# Antibody side-chain swaps against a Sel1 repeat protein

The target is a Sel1 repeat family protein from *Alcanivorax profundi*: MAGAADYKKHFIVANKVAKAEGEPWIDEYRTNTKDFERGKDPSAAIAEFNYLAFDGSVASSIRLCAIYAYGVESEVNPIAGLFWCGKAYEAGYKAAESIRRELFLKHWPEYEG

The starting antibody Fv, with its heavy (HC) and light (LC) chains each numbered sequentially: VH: QVQLQESGPGLVAPSQSLSITCTVSGFSLTKSSVNWVRQPPGKGLEWLGMIYVAGFIAYNSALKSRLSISKDNSKSQVFLKMNSLHTDDTARYYCARLKQFRMDYWGQGTTLTVSS VL: DIVLTQSPASLSASVGETVTITCRASGNAKKRLAWYQQKQGKSPQLLVYYTNYLADGVPSRFSGSGSGTQYSLKINSLQPEDFGSYYCQHVGLYPNTFGGGTKLEIK

A model of the two together, with the target as the first chain:
């Protein structure tokens, strides 16, 4: 229960950031969110979040950080999770750093670097 | 104010390599993507590739084996390299900013002539 | 990859007329379509992005529309400065493909 709810706080922050980023990204962001939450194929919505994040959307990078780190409608993807959580942290989302550290330690416990 | 400016060699022999630099000002390469586009004389626009804000690179699939794009965020420069030049590569080469689905700022372009 | 078929390839019109240029995509372009004007010897200038948003400084006589695979640029009440070449572009993840162009000439 607590683990399942933790990723949703990141989505709330992403929604606030998306509003600040504005049009036209907000139009696609809202469509992607709706498709992700109620779509038959959430992987298509995740692909669209990747597109916006590659284009520079911080809101989309926060979504992907949580999606890949916690496996929300996707398998956990540690490499993509580390990458997008890093991008979200660089953009000012401080919570992404602890997500990134936990993800790294879980999947590479023997690695020092 | 946003500006992009291309600089390149002008004239190159076939089979040699091209290097063009796009120098940007008025925006950060950490906030906007840059695309490369060329236009042969009297012809239309051809997209060559881009480097995303996140650092990923995409290429025109027909030219991918000959292209390399990179950037230096601290110098505000984006680089286009093209190997194995043909006379068909003669064109005006542009860099353009992409942000939020718009390529709103373009450089003046630099002409490359590939001639033996 | 999305391929754009732009039509017509050339168009003659008089000042004051209204013209429409079309751009057909080989698949759903999801409204990620832009329009450019290019005067001879100059860089392309953005007119419209994401189907129907006007770029800064573009006169309201320009408008874009479309969805799915069919997109249009409309120029109302042509002015002398509107003659030149026009290009559509799909601004997708990649490739960011251009249409073949439309040359708009004075009649």
């Amino acid at each position: 229960m607590a683990g399942a709810a933790d990723y949703k706080k990141h989505f709330i922050v992403a929604n606030k950031v998306a509003k600040a980023e504005g049009e036209p990204w907000i139009d696609e962001y809202r469509t992607n969110t709706k498709d992700f939450e109620r779509g038959k194929d959430p992987s298509a919505a995740i692909a669209e979040f990747n597109y916006l994040a590659f284009d520079g959307s911080v809101a989309s990078s926060i979504r992907l950080c949580a999606i890949y780190a916690y496996g929300v409608e996707s398998e956990v993807n540690p490499i993509a999770g580390l990458f997008w959580c890093g991008k979200a942290y660089e953009a000012g989302y401080k919570a992404a750093e602890s997500i990134r550290r936990e993800l790294f330690l879980k999947h590479w416990p023997e690695y020092e670097g | 104010q946003v500006q992009l400016q291309e600089s390149g060699p002008g004239l190159v022999a076939p089979s040699q390599s091209l290097s063009i630099t796009c120098t940007v000002s008025g925006f950060s390469l950490t906030k906007s993507s840059v695309n490369w586009v060329r236009q042969p004389p009297g012809k239309g626009l051809e997209w060559l590739g881009m480097i995303y804000v996140a650092g990923f690179i995409a290429y025109n699939s027909a030219l991918k084996s000959r292209l390399s794009i990179s950037k230096d965020n601290s110098k505000s420069q984006v680089f286009l390299k093209m190997n194995s030049l043909h006379t068909d590569d003669t064109a005006r080469y542009y860099c353009a900013r992409l942000k939020q689905f718009r390529m709103d700022y373009w450089g003046q372009g630099t002409t490359l002539t590939v001639s033996s | 990859d999305i391929v754009l078929t732009q039509s017509p390839a050339s168009l003659s019109a008089s000042v004051g007329e209204t013209v429409t240029i079309t751009c057909r995509a080989s698949g759903n372009a999801k409204k990620r379509l832009a329009w450019y004007q290019q005067k001879q010897g100059k860089s392309p200038q953005l007119l419209v992005y994401y189907t129907n948003y006007l770029a800064d400084g573009v006169p309201s006589r320009f408008s874009g529309s479309g969805s799915g695979t069919q997109y249009s640029l409309k120029i109302n009440s042509l002015q002398p400065e509107d003659f030149g070449s026009y290009y559509c572009q799909h601004v997708g993840l990649y490739p960011n493909t251009f249409g073949g162009g439309t040359k708009l000439e004075i009649k």

All structures and binding effects here are computed estimates that only experiments could confirm.

## The HC and LC CDR3 loops

The first candidate puts tryptophan in place of HC Phe101. Compared with the starting sequence, its predicted binding is far worse. Phenylalanine nestles among the target's Pro24, Trp25, Glu28, Tyr51 and Leu52, whereas the tryptophan variant finds no reliable binding position. The larger ring probably overfills this site, and the parent sequence stays.

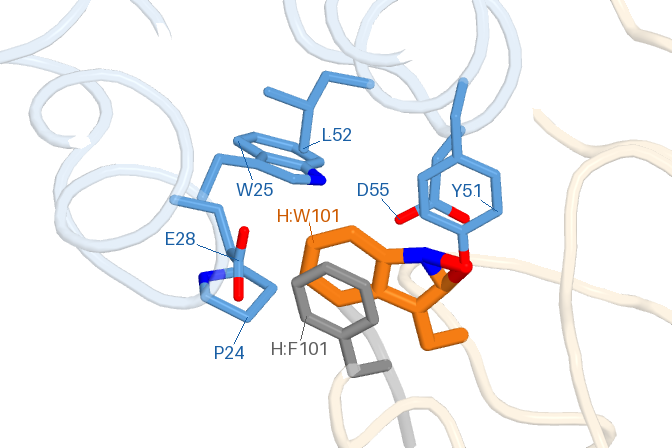
Tryptophan (orange) in place of HC Phe101 (gray), with target residues including Pro24, Trp25 and Tyr51 in blue. The close-ups each come from a single predicted structure, whose polar contacts are dashed; the text goes by what most predictions agree on, which may be fewer bonds.

With glutamine in place of LC Val91, the modelled hold on the target is stronger, and this becomes the parent sequence. Both residues hydrogen-bond to target Tyr51 through their backbone, while HC Gln100 and LC Gly92 give up contacts. The contacts don't explain the gain.

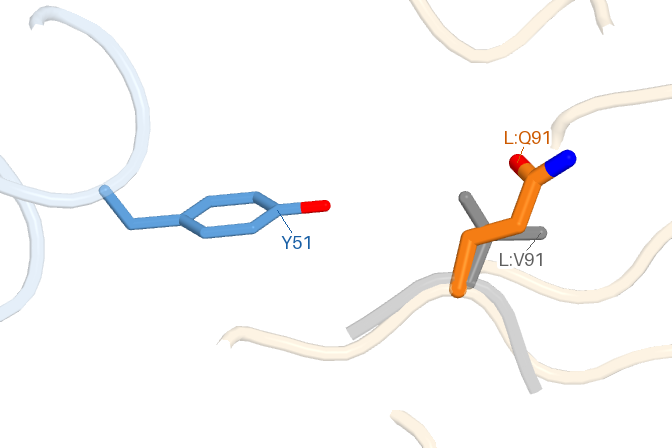
Glutamine in place of LC Val91, with target Tyr51.

## The loops facing target Phe54, Asp55 and Glu28

Next come alanine in place of HC Ser33, threonine in place of HC Tyr52, isoleucine in place of LC Lys30 and asparagine in place of LC Tyr50. Predicted binding is greatly reduced, so none is kept. In the parent sequence, Ser33 and Tyr50 hydrogen-bond to target Asp55 and Glu28, Lys30 pairs with Glu48, and Tyr52 rests against Phe54. The candidate has no convincing placement, and no swap can be singled out.

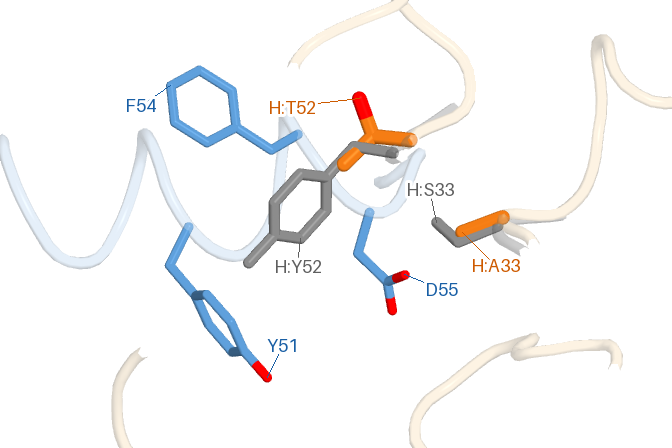
Threonine and alanine in place of HC Tyr52 and Ser33, overlaid on the parent pose near target Tyr51, Phe54 and Asp55.

Arginine in place of HC Tyr52, proline in place of HC Ala54, isoleucine in place of HC Phe101 and histidine in place of LC Leu93 are predicted to make the binder far less potent. The set is dropped. Two aromatic rings disappear, as does leucine's contact with target Tyr51. Proline also lacks a backbone NH, which could upset the main-chain hydrogen bond between HC Ala54 and target Phe54.

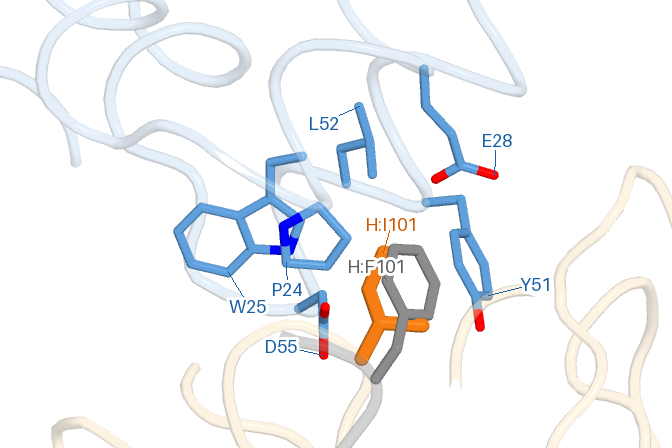
Isoleucine in place of HC Phe101, with target Pro24, Trp25, Glu28 and Tyr51.

Another candidate combines isoleucine in place of HC Tyr52, proline in place of HC Phe56, glycine in place of HC Gln100 and lysine in place of LC Arg32. Its computed binding is far worse than the parent sequence's, and it is discarded. Both rings had touched target Phe54, and glycine cannot copy glutamine's bond to the target's Glu21 backbone. Lysine keeps the charge but may not span target Glu28 and Glu48 as arginine does.

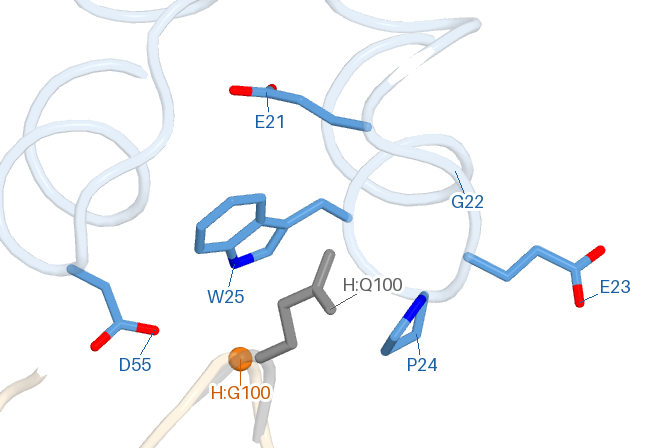
Glycine in place of HC Gln100, overlaid on the parent pose near target Glu21, Pro24 and Trp25.

## Around target Pro24

With phenylalanine in place of LC Tyr53, methionine in place of LC Leu93 and serine in place of LC Asn96, the predicted hold is stronger. All three carry forward. Phe53 gives up a hydrogen bond to target Glu23 but still lies against Glu23 and Pro24. Met93 reaches target Ala47 as well as Tyr51, and position 96 has no lasting contact either way. Methionine's reach may help, though the credit is shared.

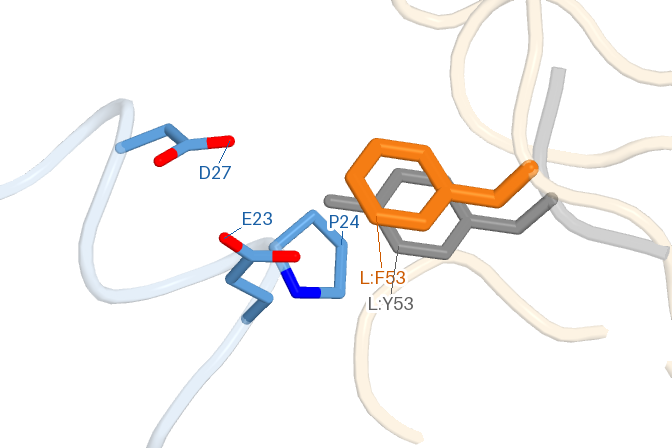
Phenylalanine in place of LC Tyr53, with target Glu23, Pro24 and Asp27.

With lysine in place of HC Gln100, modelled binding is essentially unaltered, so the parent sequence stays. Lysine also bonds to the target's Glu21 backbone and leans on Trp25, and its own backbone now bonds to Asp55. LC Lys31 and Tyr50 pick up target Asp27 while HC Tyr52 and LC Phe53 lose some packing, perhaps an even trade.

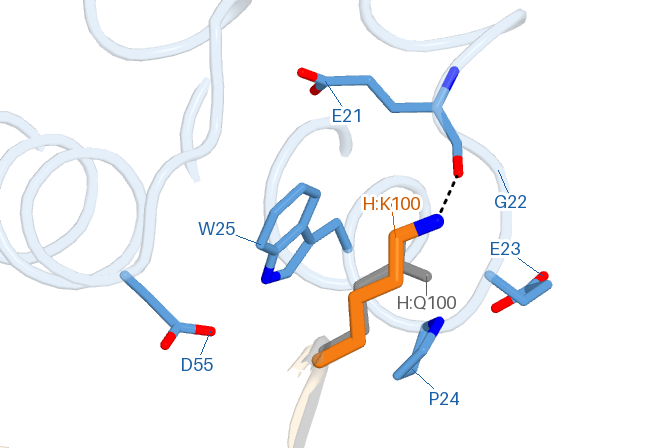
Lysine in place of HC Gln100, with target Glu21, Trp25 and Asp55.

Aspartate in place of LC Tyr49 is expected to leave the binder far less potent, and is not kept. This framework tyrosine covers target Pro24, and the variant has no dependable fit. Aspartate probably loses that nonpolar contact while bringing negative charge toward an acidic surface.

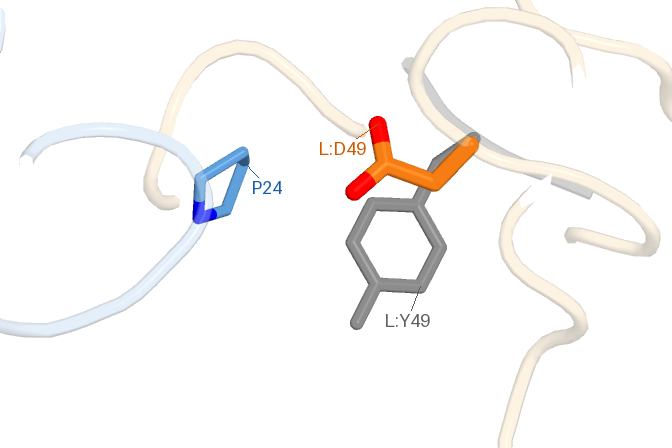
Aspartate in place of LC Tyr49, overlaid on the parent pose at target Pro24.

## Target Asp55 and the CDR2 loops

Asparagine in place of HC Leu98 is predicted to bind better than the parent sequence, and takes over that role. Leucine only grazes target Asp55, while asparagine hydrogen-bonds to it, and HC Gln100 regains target Pro24. An amide likely suits this carboxylate better than a hydrocarbon does.

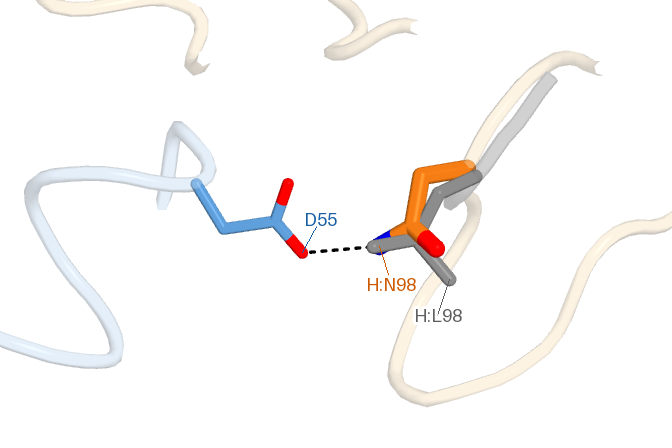
Asparagine in place of HC Leu98, with target Asp55.

With glutamine in place of LC Tyr50, the computed hold is much weaker, so tyrosine stays. It lies against target Pro24 and Glu28 and hydrogen-bonds to the latter. Glutamine can also donate hydrogen bonds, yet yields no credible complex, suggesting that the ring's shape and reach matter.

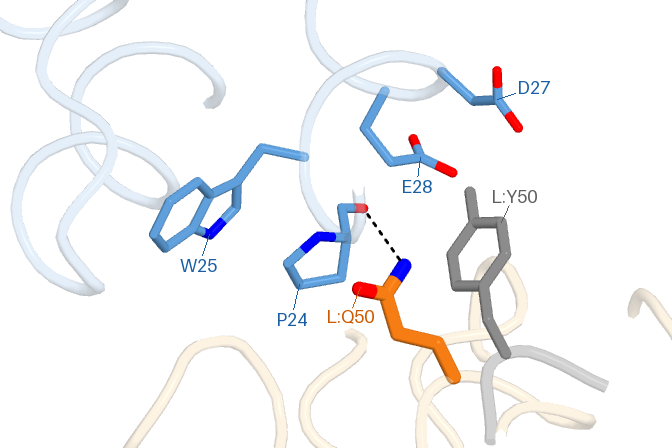
Glutamine in place of LC Tyr50, with target Pro24, Asp27 and Glu28.

With isoleucine in place of HC Ala54, glutamate in place of LC Lys30 and leucine in place of LC Tyr50, predicted binding is sharply reduced, and the set is dropped. Isoleucine may crowd target Phe54 and Phe83, where alanine fits. Glutamate puts a like charge where lysine paired with target Glu48, and leucine cannot hydrogen-bond to Glu28. Any of these could contribute.

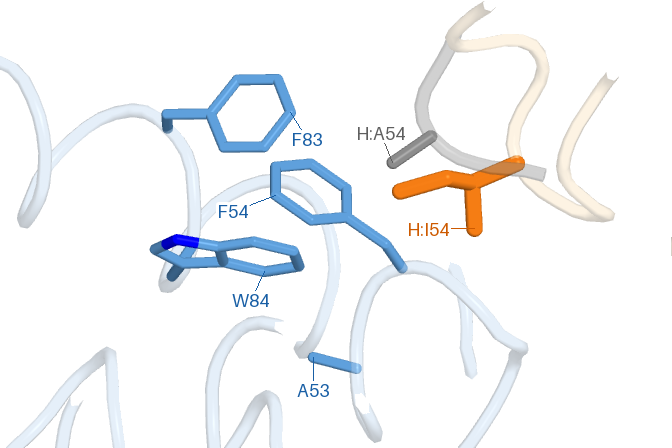
Isoleucine in place of HC Ala54, with target Phe54, Phe83 and Trp84.

Arginine in place of LC Phe53 is predicted to leave the binder about equally potent, and phenylalanine stays. Arginine forms salt bridges with target Glu23 and Asp27 but loses Pro24. Salt bridges must compete with water, so these may only repay the lost packing.

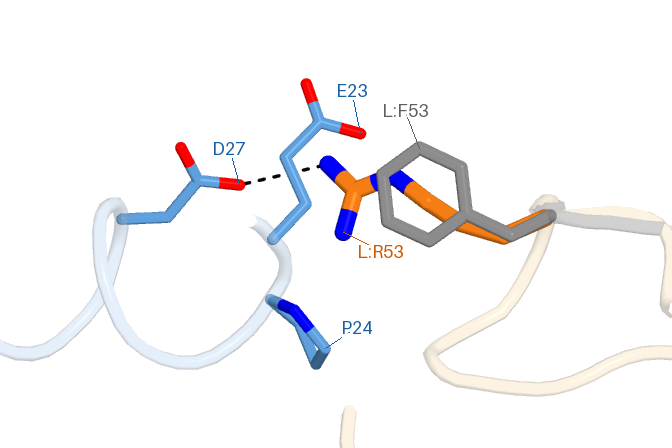
Arginine in place of LC Phe53, with target Glu23, Pro24 and Asp27.

## The target's Glu48, Tyr51 and Asp27

This candidate has lysine in place of HC Gln100, alanine in place of LC Thr51, tyrosine in place of LC Gly92 and glutamine in place of LC Pro95. Its predicted binding is better, making it the parent sequence. Where glycine offered a backbone bond to target Tyr51, Tyr92 packs against Tyr51 and Glu48 and hydrogen-bonds to Glu48. Lys100 keeps the bond to the target's Glu21 backbone but not to Trp25's, and LC positions 51 and 95 have no steady contacts.

Elsewhere, LC Lys31 pairs with target Asp27, and HC Tyr52 and Ala54 gain packing as other LC CDR3 contacts fall away. Since Lys100 alone was neutral earlier, Tyr92 is a plausible contributor, though it is never tested separately.

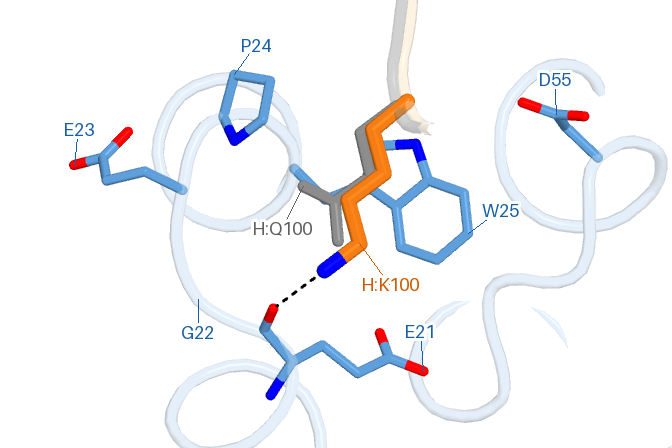
Lysine in place of HC Gln100, with target Glu21, Pro24 and Trp25.

With aspartate in place of HC Tyr52, glycine in place of LC Lys31 and histidine in place of LC Tyr50, the modelled hold is far weaker, and the parent sequence stays. Aspartate replaces a ring that touched target Tyr51, Phe54 and Asp55, and may repel the last. Glycine forfeits the salt bridge to target Asp27, and histidine may be too short for tyrosine's bonds to Asp27 and Glu28.

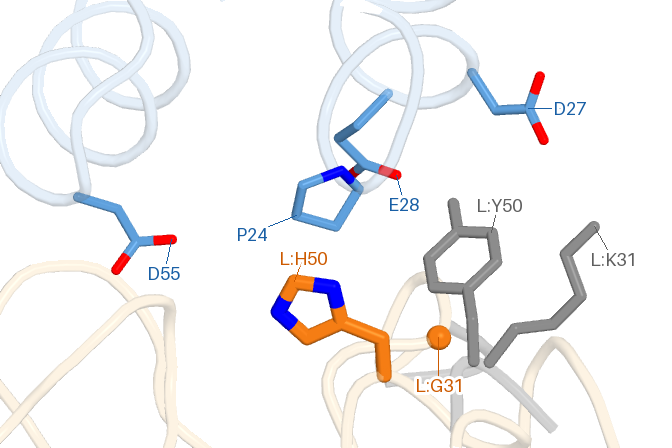
Histidine and glycine in place of LC Tyr50 and Lys31, with target Pro24, Asp27 and Glu28.

With glutamate in place of HC Ser33, tryptophan in place of HC Tyr52 and serine in place of LC Tyr49, computed binding is greatly reduced, and none is kept. Glutamate may repel serine's partner, target Asp55. Tryptophan may fit poorly beside target Phe54, and serine is probably too small to cover Pro24.

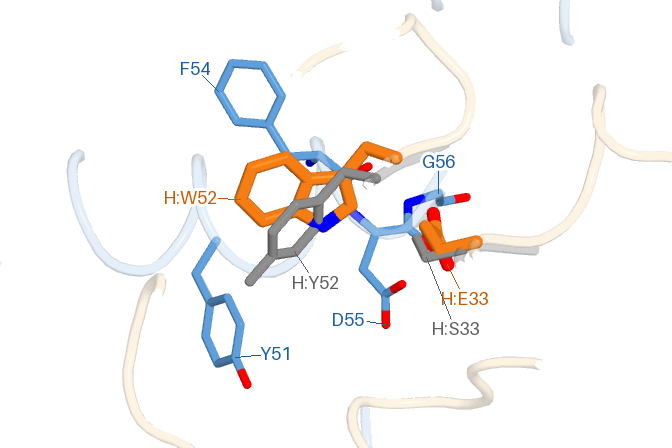
Tryptophan and glutamate in place of HC Tyr52 and Ser33, overlaid on the parent pose near target Tyr51, Phe54 and Asp55.

## The whole interface

The best design is the parent sequence that gained LC Tyr92, predicted to bind far better than the start: VH: QVQLQESGPGLVAPSQSLSITCTVSGFSLTKSSVNWVRQPPGKGLEWLGMIYVAGFIAYNSALKSRLSISKDNSKSQVFLKMNSLHTDDTARYYCARNKKFRMDYWGQGTTLTVSS VL: DIVLTQSPASLSASVGETVTITCRASGNAKKRLAWYQQKQGKSPQLLVYYANFLADGVPSRFSGSGSGTQYSLKINSLQPEDFGSYYCQHQYMYQSTFGGGTKLEIK

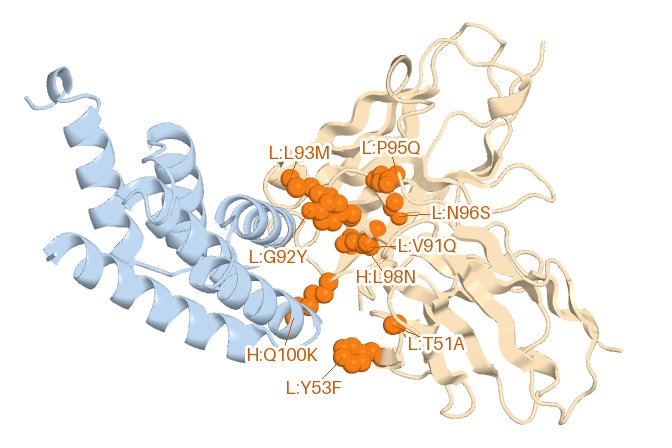
The final complex, with the target pale blue, the binder pale orange and side chains that differ from the start as orange spheres.

The predictions favor well-fitted rings on this largely helical surface. HC Phe101 sits among target Pro24, Trp25 and Tyr51, while LC Tyr49 and Tyr50 cover Pro24, and single swaps at each are very costly. HC Tyr52, Ala54 and Phe56 meet target Phe54, and LC Tyr92 meets Tyr51, though these are tested only in groups.

For the target's acids, the predictions favor hydrogen-bond donors and positive charges: HC Ser33 and Asn98 at Asp55, LC Lys31 at Asp27, and LC Arg32 between Glu28 and Glu48. HC position 100 accepts glutamine or lysine, and LC position 53 phenylalanine or arginine, so extra positive charge need not help. They weigh against enlarging HC Phe101, stripping the rings from target Pro24 and, more tentatively, placing acids opposite the target's own.